Interviewer: Which surface does this minibinder cover on its target, the DUF7344 domain-containing protein of Haladaptatus pallidirubidus?

Target: MFDVLSSDYRRRILFELKAERLRVSEASHRWEAEYGDDRDRIELLLCTIHLSKLADFEFVEWHRESDEIRQESRFEEVRPVLDGLY

Starting binder: SKEEKKVEKAKKKVLAYIAKASKNMSEYHAEKGSKDAKEGQKYLRNFAKNAKTAKQLKIVKLVADIIKEEYGL

The predicted pose of the binder on its target:
Amino acid sequence: MFDVLSSDYRRRILFELKAERLRVSEASHRWEAEYGDDRDRIELLLCTIHLSKLADFEFVEWHRESDEIRQESRFEEVRPVLDGLY
Amino acid sequence: SKEEKKVEKAKKKVLAYIAKASKNMSEYHAEKGSKDAKEGQKYLRNFAKNAKTAKQLKIVKLVADIIKEEYGL
């Protein structure tokens, strides 16, 4: 649990999924502008480290064919924590 | 082009480098994350295979280093 929430990017994914589905390509493009990171670096880390760790806890699933990140069965367990972070 | 051939030659080394990072990832995700870890590893390999520039291969190496540190044994 604490490892999965230790990354700014992982927390950002969870926070945005509260409202809407998220696409990897759209997130990496938007976050390149916001954080000044390289888009390819962001995208690769999302796809290799961040989404895998979030999926281990069943908080998210990544639908590769549609490039969508969606809430998964245990997402509601993390929602109260996200609501408390303001 | 000659530049494209240099990049293609470098891909073999980068793909071998990724294999070490993938092993650490697989060990971390063994029970719950094996499918998602495999999909992530596939994504990284495909990115490296489709790379057109030395910059893209450098980013792959940097990401592989981060993976190895994150999941290191």
């Amino acid at each position: 649990m604490f490892d999965v929430l230790s990354s700014d990017y992982r927390r950002r994914i969870l926070f945005e999924l509260k409202a809407e589905r998220l696409r990897v390509s759209e997130a990496s493009h938007r976050w390149e502008a916001e954080y000044g990171d390289d888009r390819d670096r962001i995208e690769l880390l999302l796809c290799t480290i961040h989404l895998s760790k979030l999926a281990d806890f069943e908080f998210v699933e990544w639908h590769r064919e549609s490039d969508e990140i969606r809430q998964e069965s245990r997402f509601e367990e993390v929602r109260p924590v996200l609501d408390g972070l303001y | 082009s000659k530049e494209e051939k240099k990049v293609e030659k470098a891909k073999k080394k980068v793909l071998a480098y990724i294999a070490k990072a993938s092993k650490n990832m697989s060990e971390y995700h063994a029970e719950k994350g094996s499918k998602d870890a495999k999909e992530g590893q596939k994504y990284l390999r495909n990115f490296a295979k489709n790379a057109k520039t030395a910059k893209q291969l450098k980013i792959v190496k940097l990401v592989a280093d981060i993976i190895k540190e994150e999941y290191g044994l």

Designer: Mostly one target helix, with Leu44, Leu45, Thr48 and Ile49 in the middle, Asp40 and Arg41 at one end, and Ser52, Lys53 and Asp56 at the other. Every structure and every effect on binding here is a computed prediction, not a measurement. Each variant is built on and compared with the reference, the best design so far.

Interviewer: Is the target predicted to be bound less tightly after H29Q/E70D?

Designer: No, about equally tightly, so the reference stays. Binder Gln29 gives up histidine's contacts with target Ser52, Lys53 and Asp56. The shorter binder Asp70 loses its packing but keeps the salt bridge to target Lys53. The lost contacts seem dispensable here.

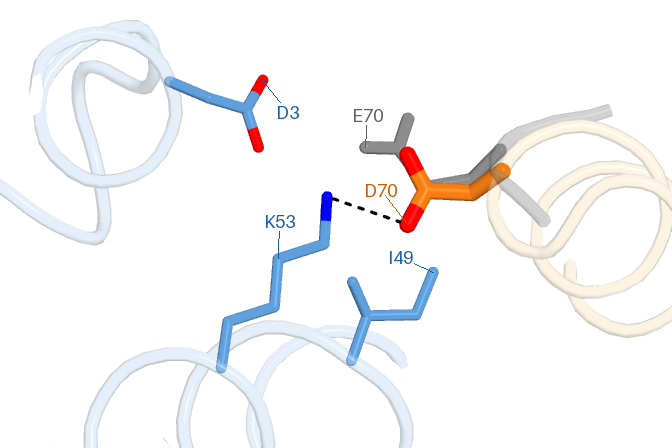
E70D beside target Asp3, Ile49 and Lys53, with the old side chain gray, the new one orange and target residues blue. In every panel, a dashed line is a polar contact in that particular model; some don't hold up in repeat predictions, and the text doesn't count them.

Interviewer: Is H29S/G40W/Q56Y/E70Q a predicted improvement on the reference?

Designer: No, a large step backward, with no reliable binding arrangement. Binder Gly40 lies close to target Cys47 and Thr48, so tryptophan may not fit, though the other mutations could contribute.

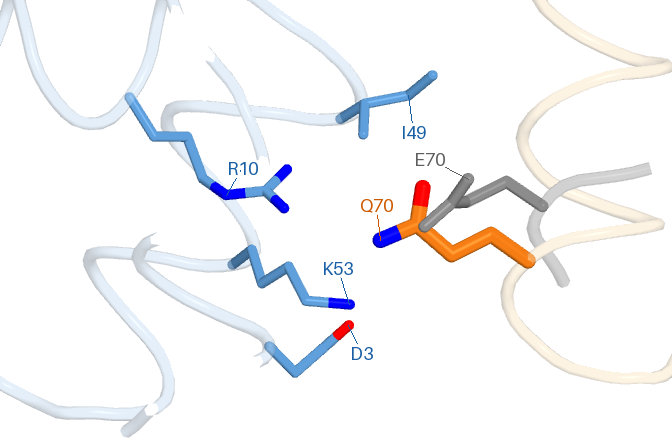
E70Q with target Asp3, Arg10, Ile49 and Lys53.

Interviewer: Up, down or flat: where does D36N/I67V take predicted binding?

Designer: Up, and this becomes the reference. Binder Asn36 keeps the backbone hydrogen bond to target Ser52, now packs against Ser52 and Asp56, and hydrogen-bonds to Asp56. A neutral amide plausibly suits that acidic neighbor better than another carboxylate. Binder Val67 retains target Ile49 but loses Thr48. Neither mutation can be credited alone.

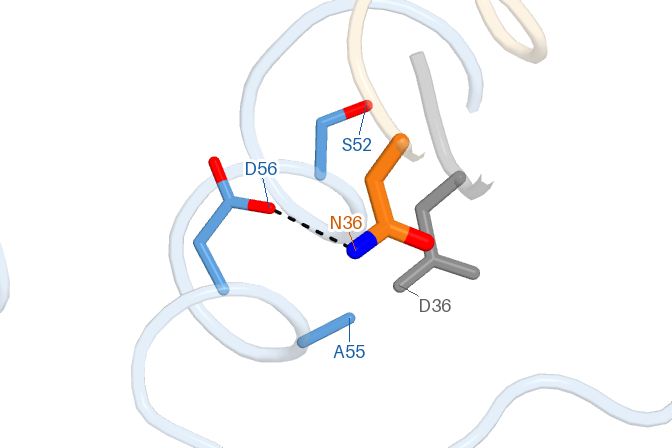
D36N with target Ser52, Ala55 and Asp56.

Interviewer: Does N36Q/Q56M reduce the expected affinity?

Designer: Yes, it does. Binder Gln36 still rests against target Ser52 and Ala55 but loses the hydrogen bonds, perhaps because it is too long. Binder Met56 only grazes target Asp40, as glutamine does, while binder Lys55 loses its salt bridge to target Asp38.

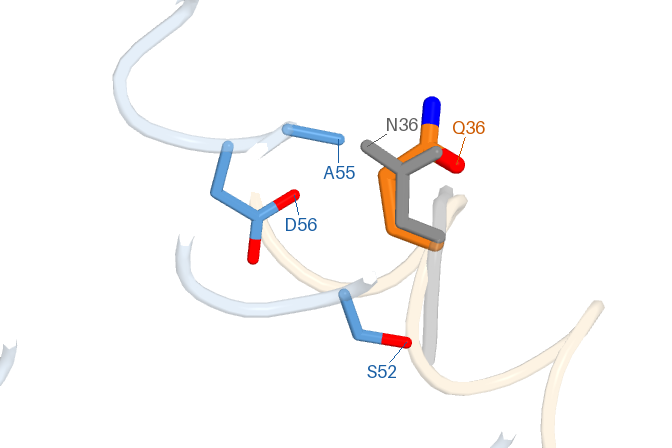
N36Q with target Ser52, Ala55 and Asp56.

Interviewer: Is the modelled effect of F47D/Y71E positive, negative or null?

Designer: Strongly negative, and the binder cannot be placed with confidence. Binder Phe47 covers target Asp40 and Leu44, so aspartate probably removes hydrophobic packing and adds repulsion. Losing binder Tyr71, which brushes target Ile49 and Lys53, may also count.

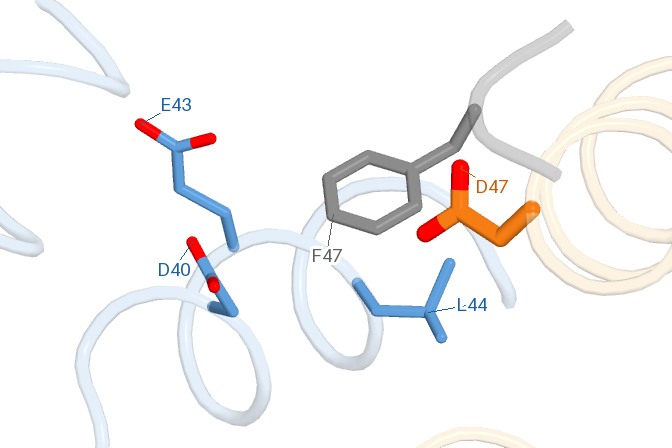
F47D with target Asp40, Glu43 and Leu44.

Interviewer: Should we expect looser binding after K55L/Y71I?

Designer: Yes, much looser. Binder Leu55 cannot form lysine's salt bridge with target Asp38, and binder Ile71 loses even tyrosine's light contacts. The backbone hydrogen bond between binder Asn36 and target Ser52 goes too.

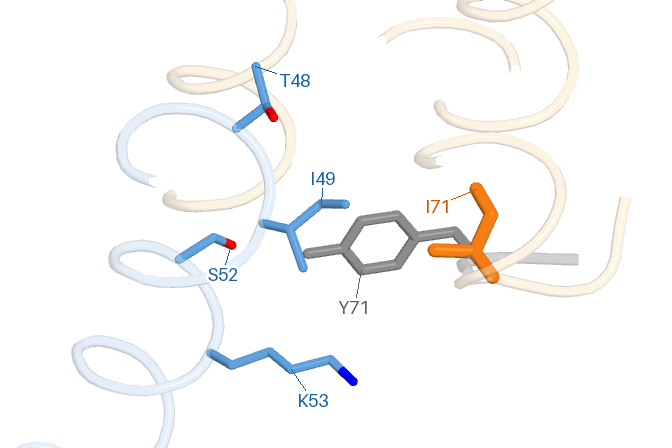
Y71I with target Thr48, Ile49, Ser52 and Lys53.

Interviewer: Is S34N/E39D/Y43W/V60L predicted to improve on the reference?

Designer: No, it falls far behind. Binder Trp43 still packs but lacks tyrosine's hydrogen bond to target Glu43. Binder Asn34 bonds to target Ser52 and Asp56 while binder Asn36 stops doing so, which suggests competition. Binder Asp39 settles against target Arg64, and binder Leu60 makes no lasting contact.

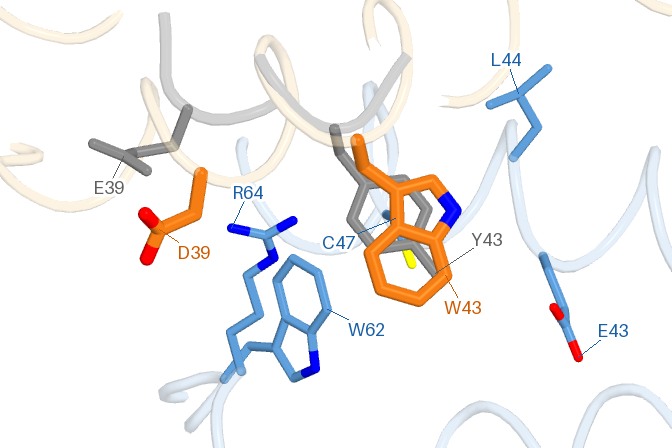
Y43W/E39D with target Glu43, Leu44, Cys47, Trp62 and Arg64.

Interviewer: Does computed binding go up, down or stay flat with G40Y/L44W/Q56H/V63S?

Designer: Far down, leaving no trustworthy complex to inspect. Binder Tyr40 may crowd the target helix, and binder Ser63 would put a polar group where valine meets target Leu44 and Leu45. The cause is not isolated.

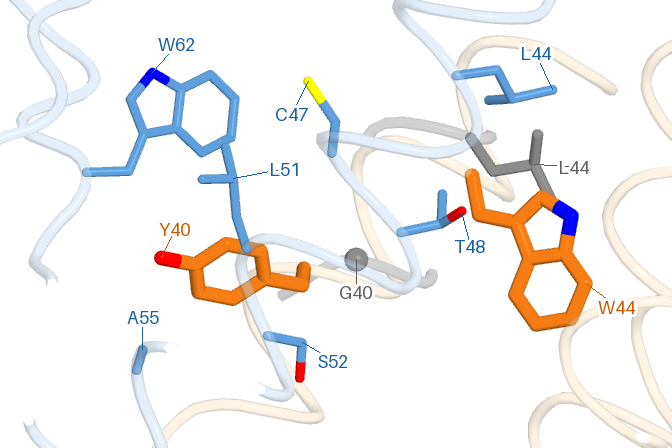
G40Y/L44W with target Leu44, Cys47, Thr48, Ser52 and Trp62.

Interviewer: Does L44W/I59A/I66N/K68R lower the predicted affinity?

Designer: No, it raises it, and this variant becomes the reference. Binder Asn66 stays against target Leu45 and adds a hydrogen bond to Arg41. Binder Ala59 keeps target Asp40 and Arg41 but releases Asp38, while binder Trp44 keeps target Thr48 but releases Leu44. Binder residue 68 stays off the interface.

Elsewhere, binder Met25, Val60 and Leu62 gain packing with target Thr48, Leu44 and Arg41, respectively. The small alanine may let its helix settle closer, but the gain belongs to the whole set.

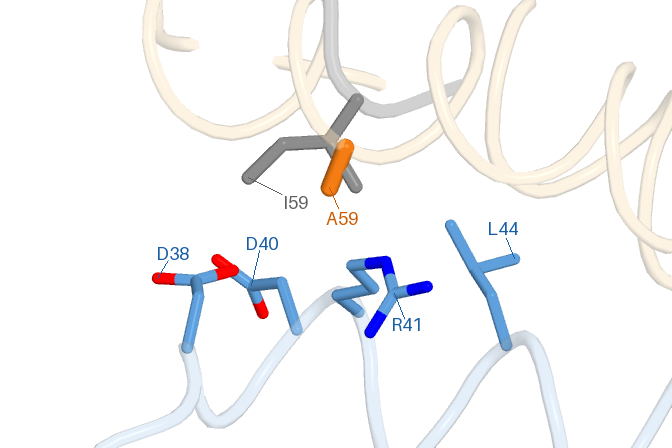
I59A with target Asp38, Asp40, Arg41 and Leu44.

Interviewer: Is Q56N/A59Y positive, negative or null for expected affinity?

Designer: Very negative, with no dependable placement of the binder. Tyrosine may be too bulky where binder Ala59 meets target Asp40 and Arg41, although shortening binder Gln56 nearby could also be responsible.

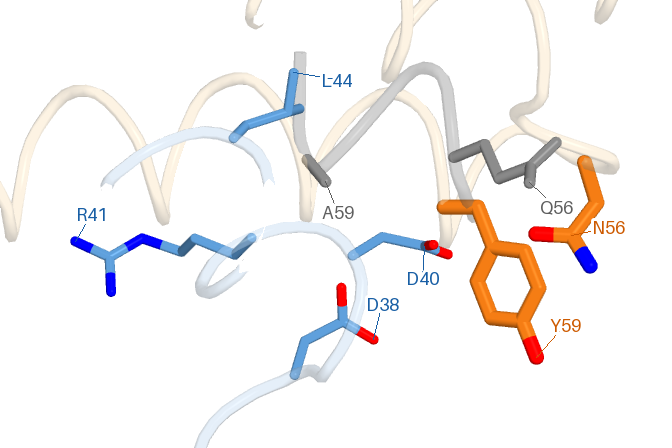
A59Y/Q56N laid onto the reference pose, with target Asp38, Asp40, Arg41 and Leu44.

Interviewer: Is the modelled hold on the target weaker after S34Y/N36H/F47Y/Y71D?

Designer: Yes, far weaker. Binder residues 34 and 36 lose their side-chain hydrogen bonds to target Asp56, although backbone bonds to it appear. Binder Tyr47 gains a hydrogen bond to target Asp40, and binder Asp71 a salt bridge to target Lys53, but both shed packing. The new polar contacts apparently do not compensate.

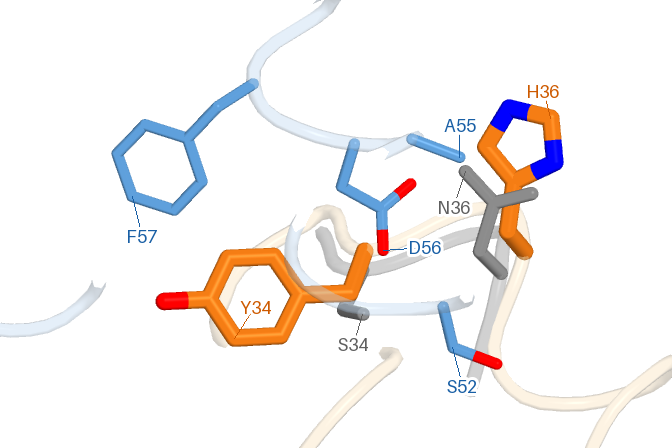
N36H/S34Y with target Ser52, Ala55, Asp56 and Phe57.

Interviewer: Do the predictions make A37T/K42E an improvement?

Designer: No, a major setback, despite a new salt bridge from binder Glu42 to target Arg64. Binder Thr37, like alanine, only skims target Ser52. Binder Glu70 loses its salt bridge to target Arg10 and its backbone hydrogen bond to target Lys53, but the contacts do not clearly explain so large a drop.

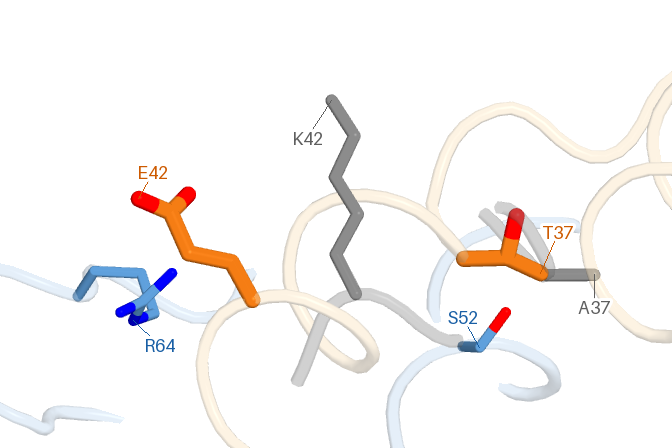
A37T/K42E with target Ser52 and Arg64.

Interviewer: Up, down or flat for predicted binding with Y43F/K55Q?

Designer: Roughly flat, so the reference stays. Binder Phe43 loses the hydrogen bond to target Glu43 but preserves packing against target Glu43, Leu44, Cys47 and Trp62. Binder Gln55 gives up the salt bridge to target Asp38. Neither polar link appears essential.

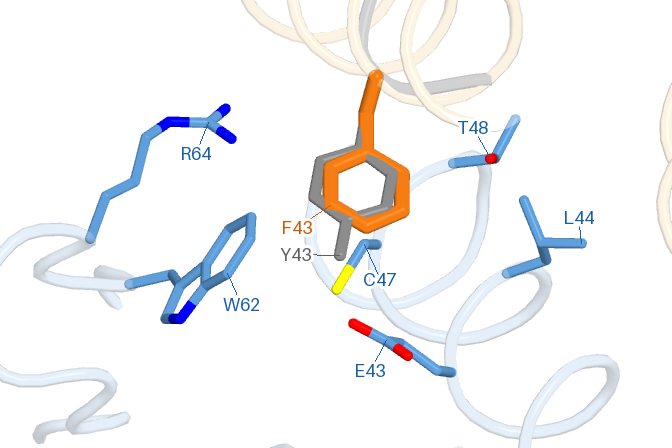
Y43F with target Glu43, Leu44, Cys47 and Trp62.

Interviewer: Does M25F/N36Y/F47Y/V67A reduce computed affinity?

Designer: Yes, sharply. Binder Phe25 loses methionine's contact with target Thr48, and binder Tyr36 loses the hydrogen bonds to target Ser52 and Asp56. Binder Tyr47 bonds to target Asp40 but leaves Glu43, while binder Ala67 still reaches target Ile49. Several losses may add up.

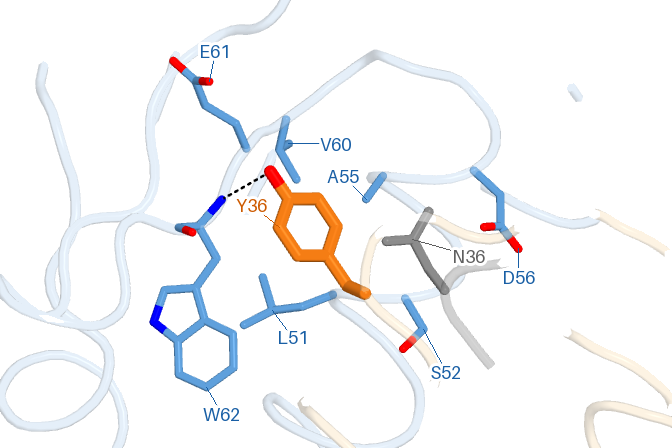
N36Y with target Ser52, Ala55, Asp56 and Trp62.

Interviewer: Is the predicted effect of F47L/L62Y positive, negative or null?

Designer: Heavily negative. Binder Leu47 keeps target Leu44 but misses Asp40 and Glu43, which the ring covers. Binder Tyr62 remains against target Arg41, yet binder Ala59 and Asn66 lose their contacts with that arginine, possibly displaced by the larger side chain.

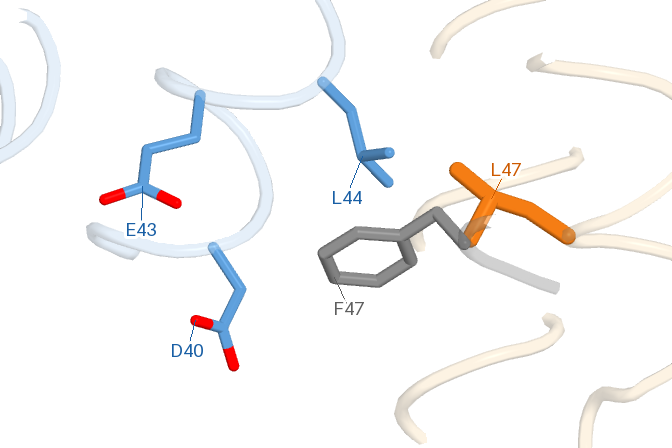
F47L with target Asp40, Glu43 and Leu44.

Interviewer: Is the target expected to be held less tightly after K35A/Q56N?

Designer: Yes, far less, and no convincing complex emerges. Binder Lys35 has no stable target contact and binder Gln56 only grazes target Asp40, so the contacts do not explain it. Both variants containing Q56N lose a reliable pose, which makes it suspect without isolating it.

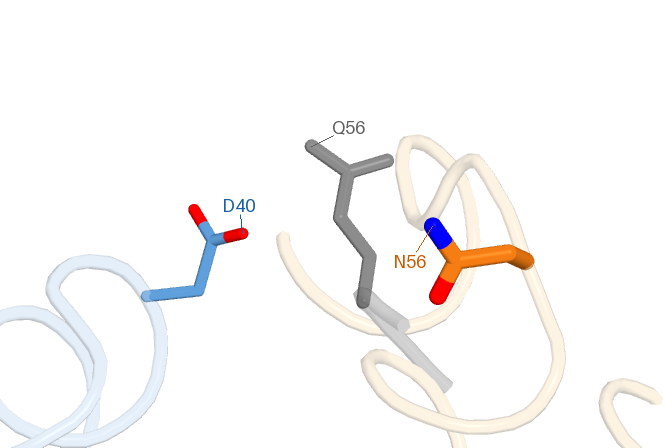
Q56N laid onto the reference pose, with target Asp40.

Interviewer: Is K35H/A59L a modelled improvement on the reference?

Designer: No, a step backward. Binder residue 35 remains uninvolved, while binder Leu59 meets target Asp38 instead of Asp40 and Arg41. Binder Val60 and Leu62 lose their packing, consistent with a larger residue at 59 holding this helix away.

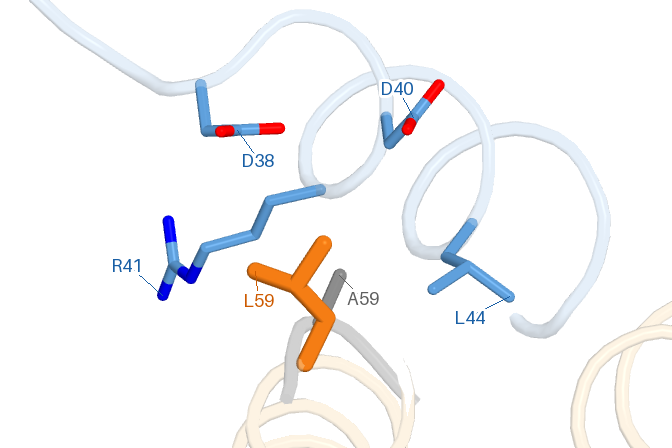
A59L with target Asp38, Asp40, Arg41 and Leu44.

Interviewer: With K35Q/W44F, is expected binding up, down or flat?

Designer: Down. Binder Gln35 stays clear of the target, and binder Phe44 keeps target Thr48 and adds target Leu44. However, binder Tyr43 and Phe47 stop packing against target Glu43, so tryptophan may help position those rings.

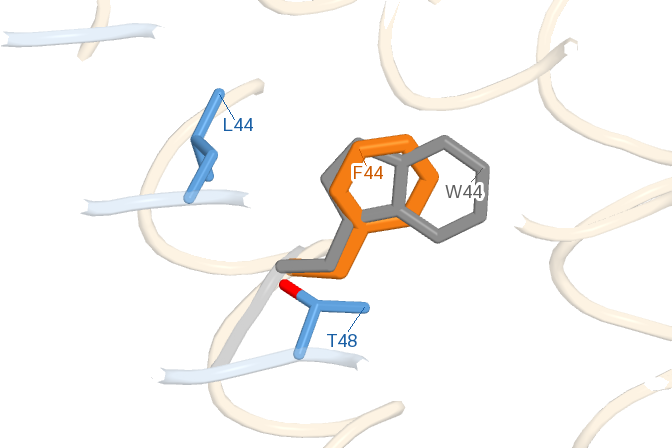
W44F with target Leu44 and Thr48.

Interviewer: Which design comes out best overall?

Designer: The one combining D36N/I67V with L44W/I59A/I66N/K68R. It has a confidently modelled interface and is predicted to bind far better than the starting design.

Its sequence: SKEEKKVEKAKKKVLAYIAKASKNMSEYHAEKGSKNAKEGQKYWRNFAKNAKTAKQLKAVKLVADNVREEYGL

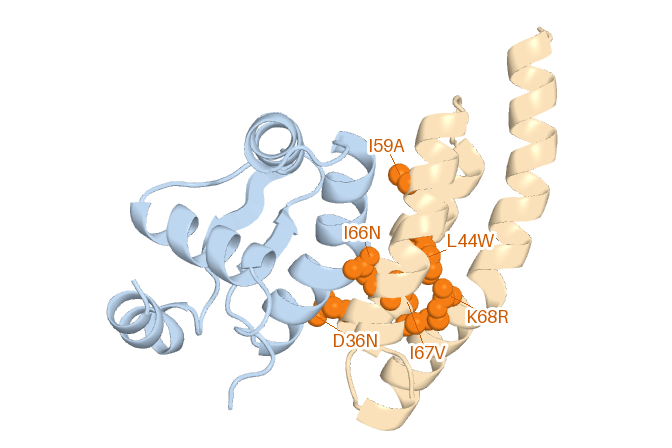
The final complex, with the target pale blue, the binder pale orange and side chains that differ from the start as orange spheres.

Interviewer: What does this target want from a binder?

Designer: The predictions favor a hydrophobic center with hydrogen bonds at either end. Binder Tyr43, Trp44 and Phe47 supply aromatic packing, with phenylalanine also tolerated at 43, and binder valines 60, 63 and 67 cover target Leu44, Leu45 and Ile49. At one end, binder Ser34 and Asn36 offer compact, neutral partners for target Asp56. At the other, binder Ala59, Leu62 and Asn66 gather around target Arg41.

They also favor keeping binder Gly40, Gln56 and Tyr71, and avoiding bulk at binder positions 40 and 59, larger residues at 36, and replacements for Phe47. These preferences are inferred from combined mutations. An added salt bridge or hydrogen bond does not ensure better predicted binding when existing packing is lost.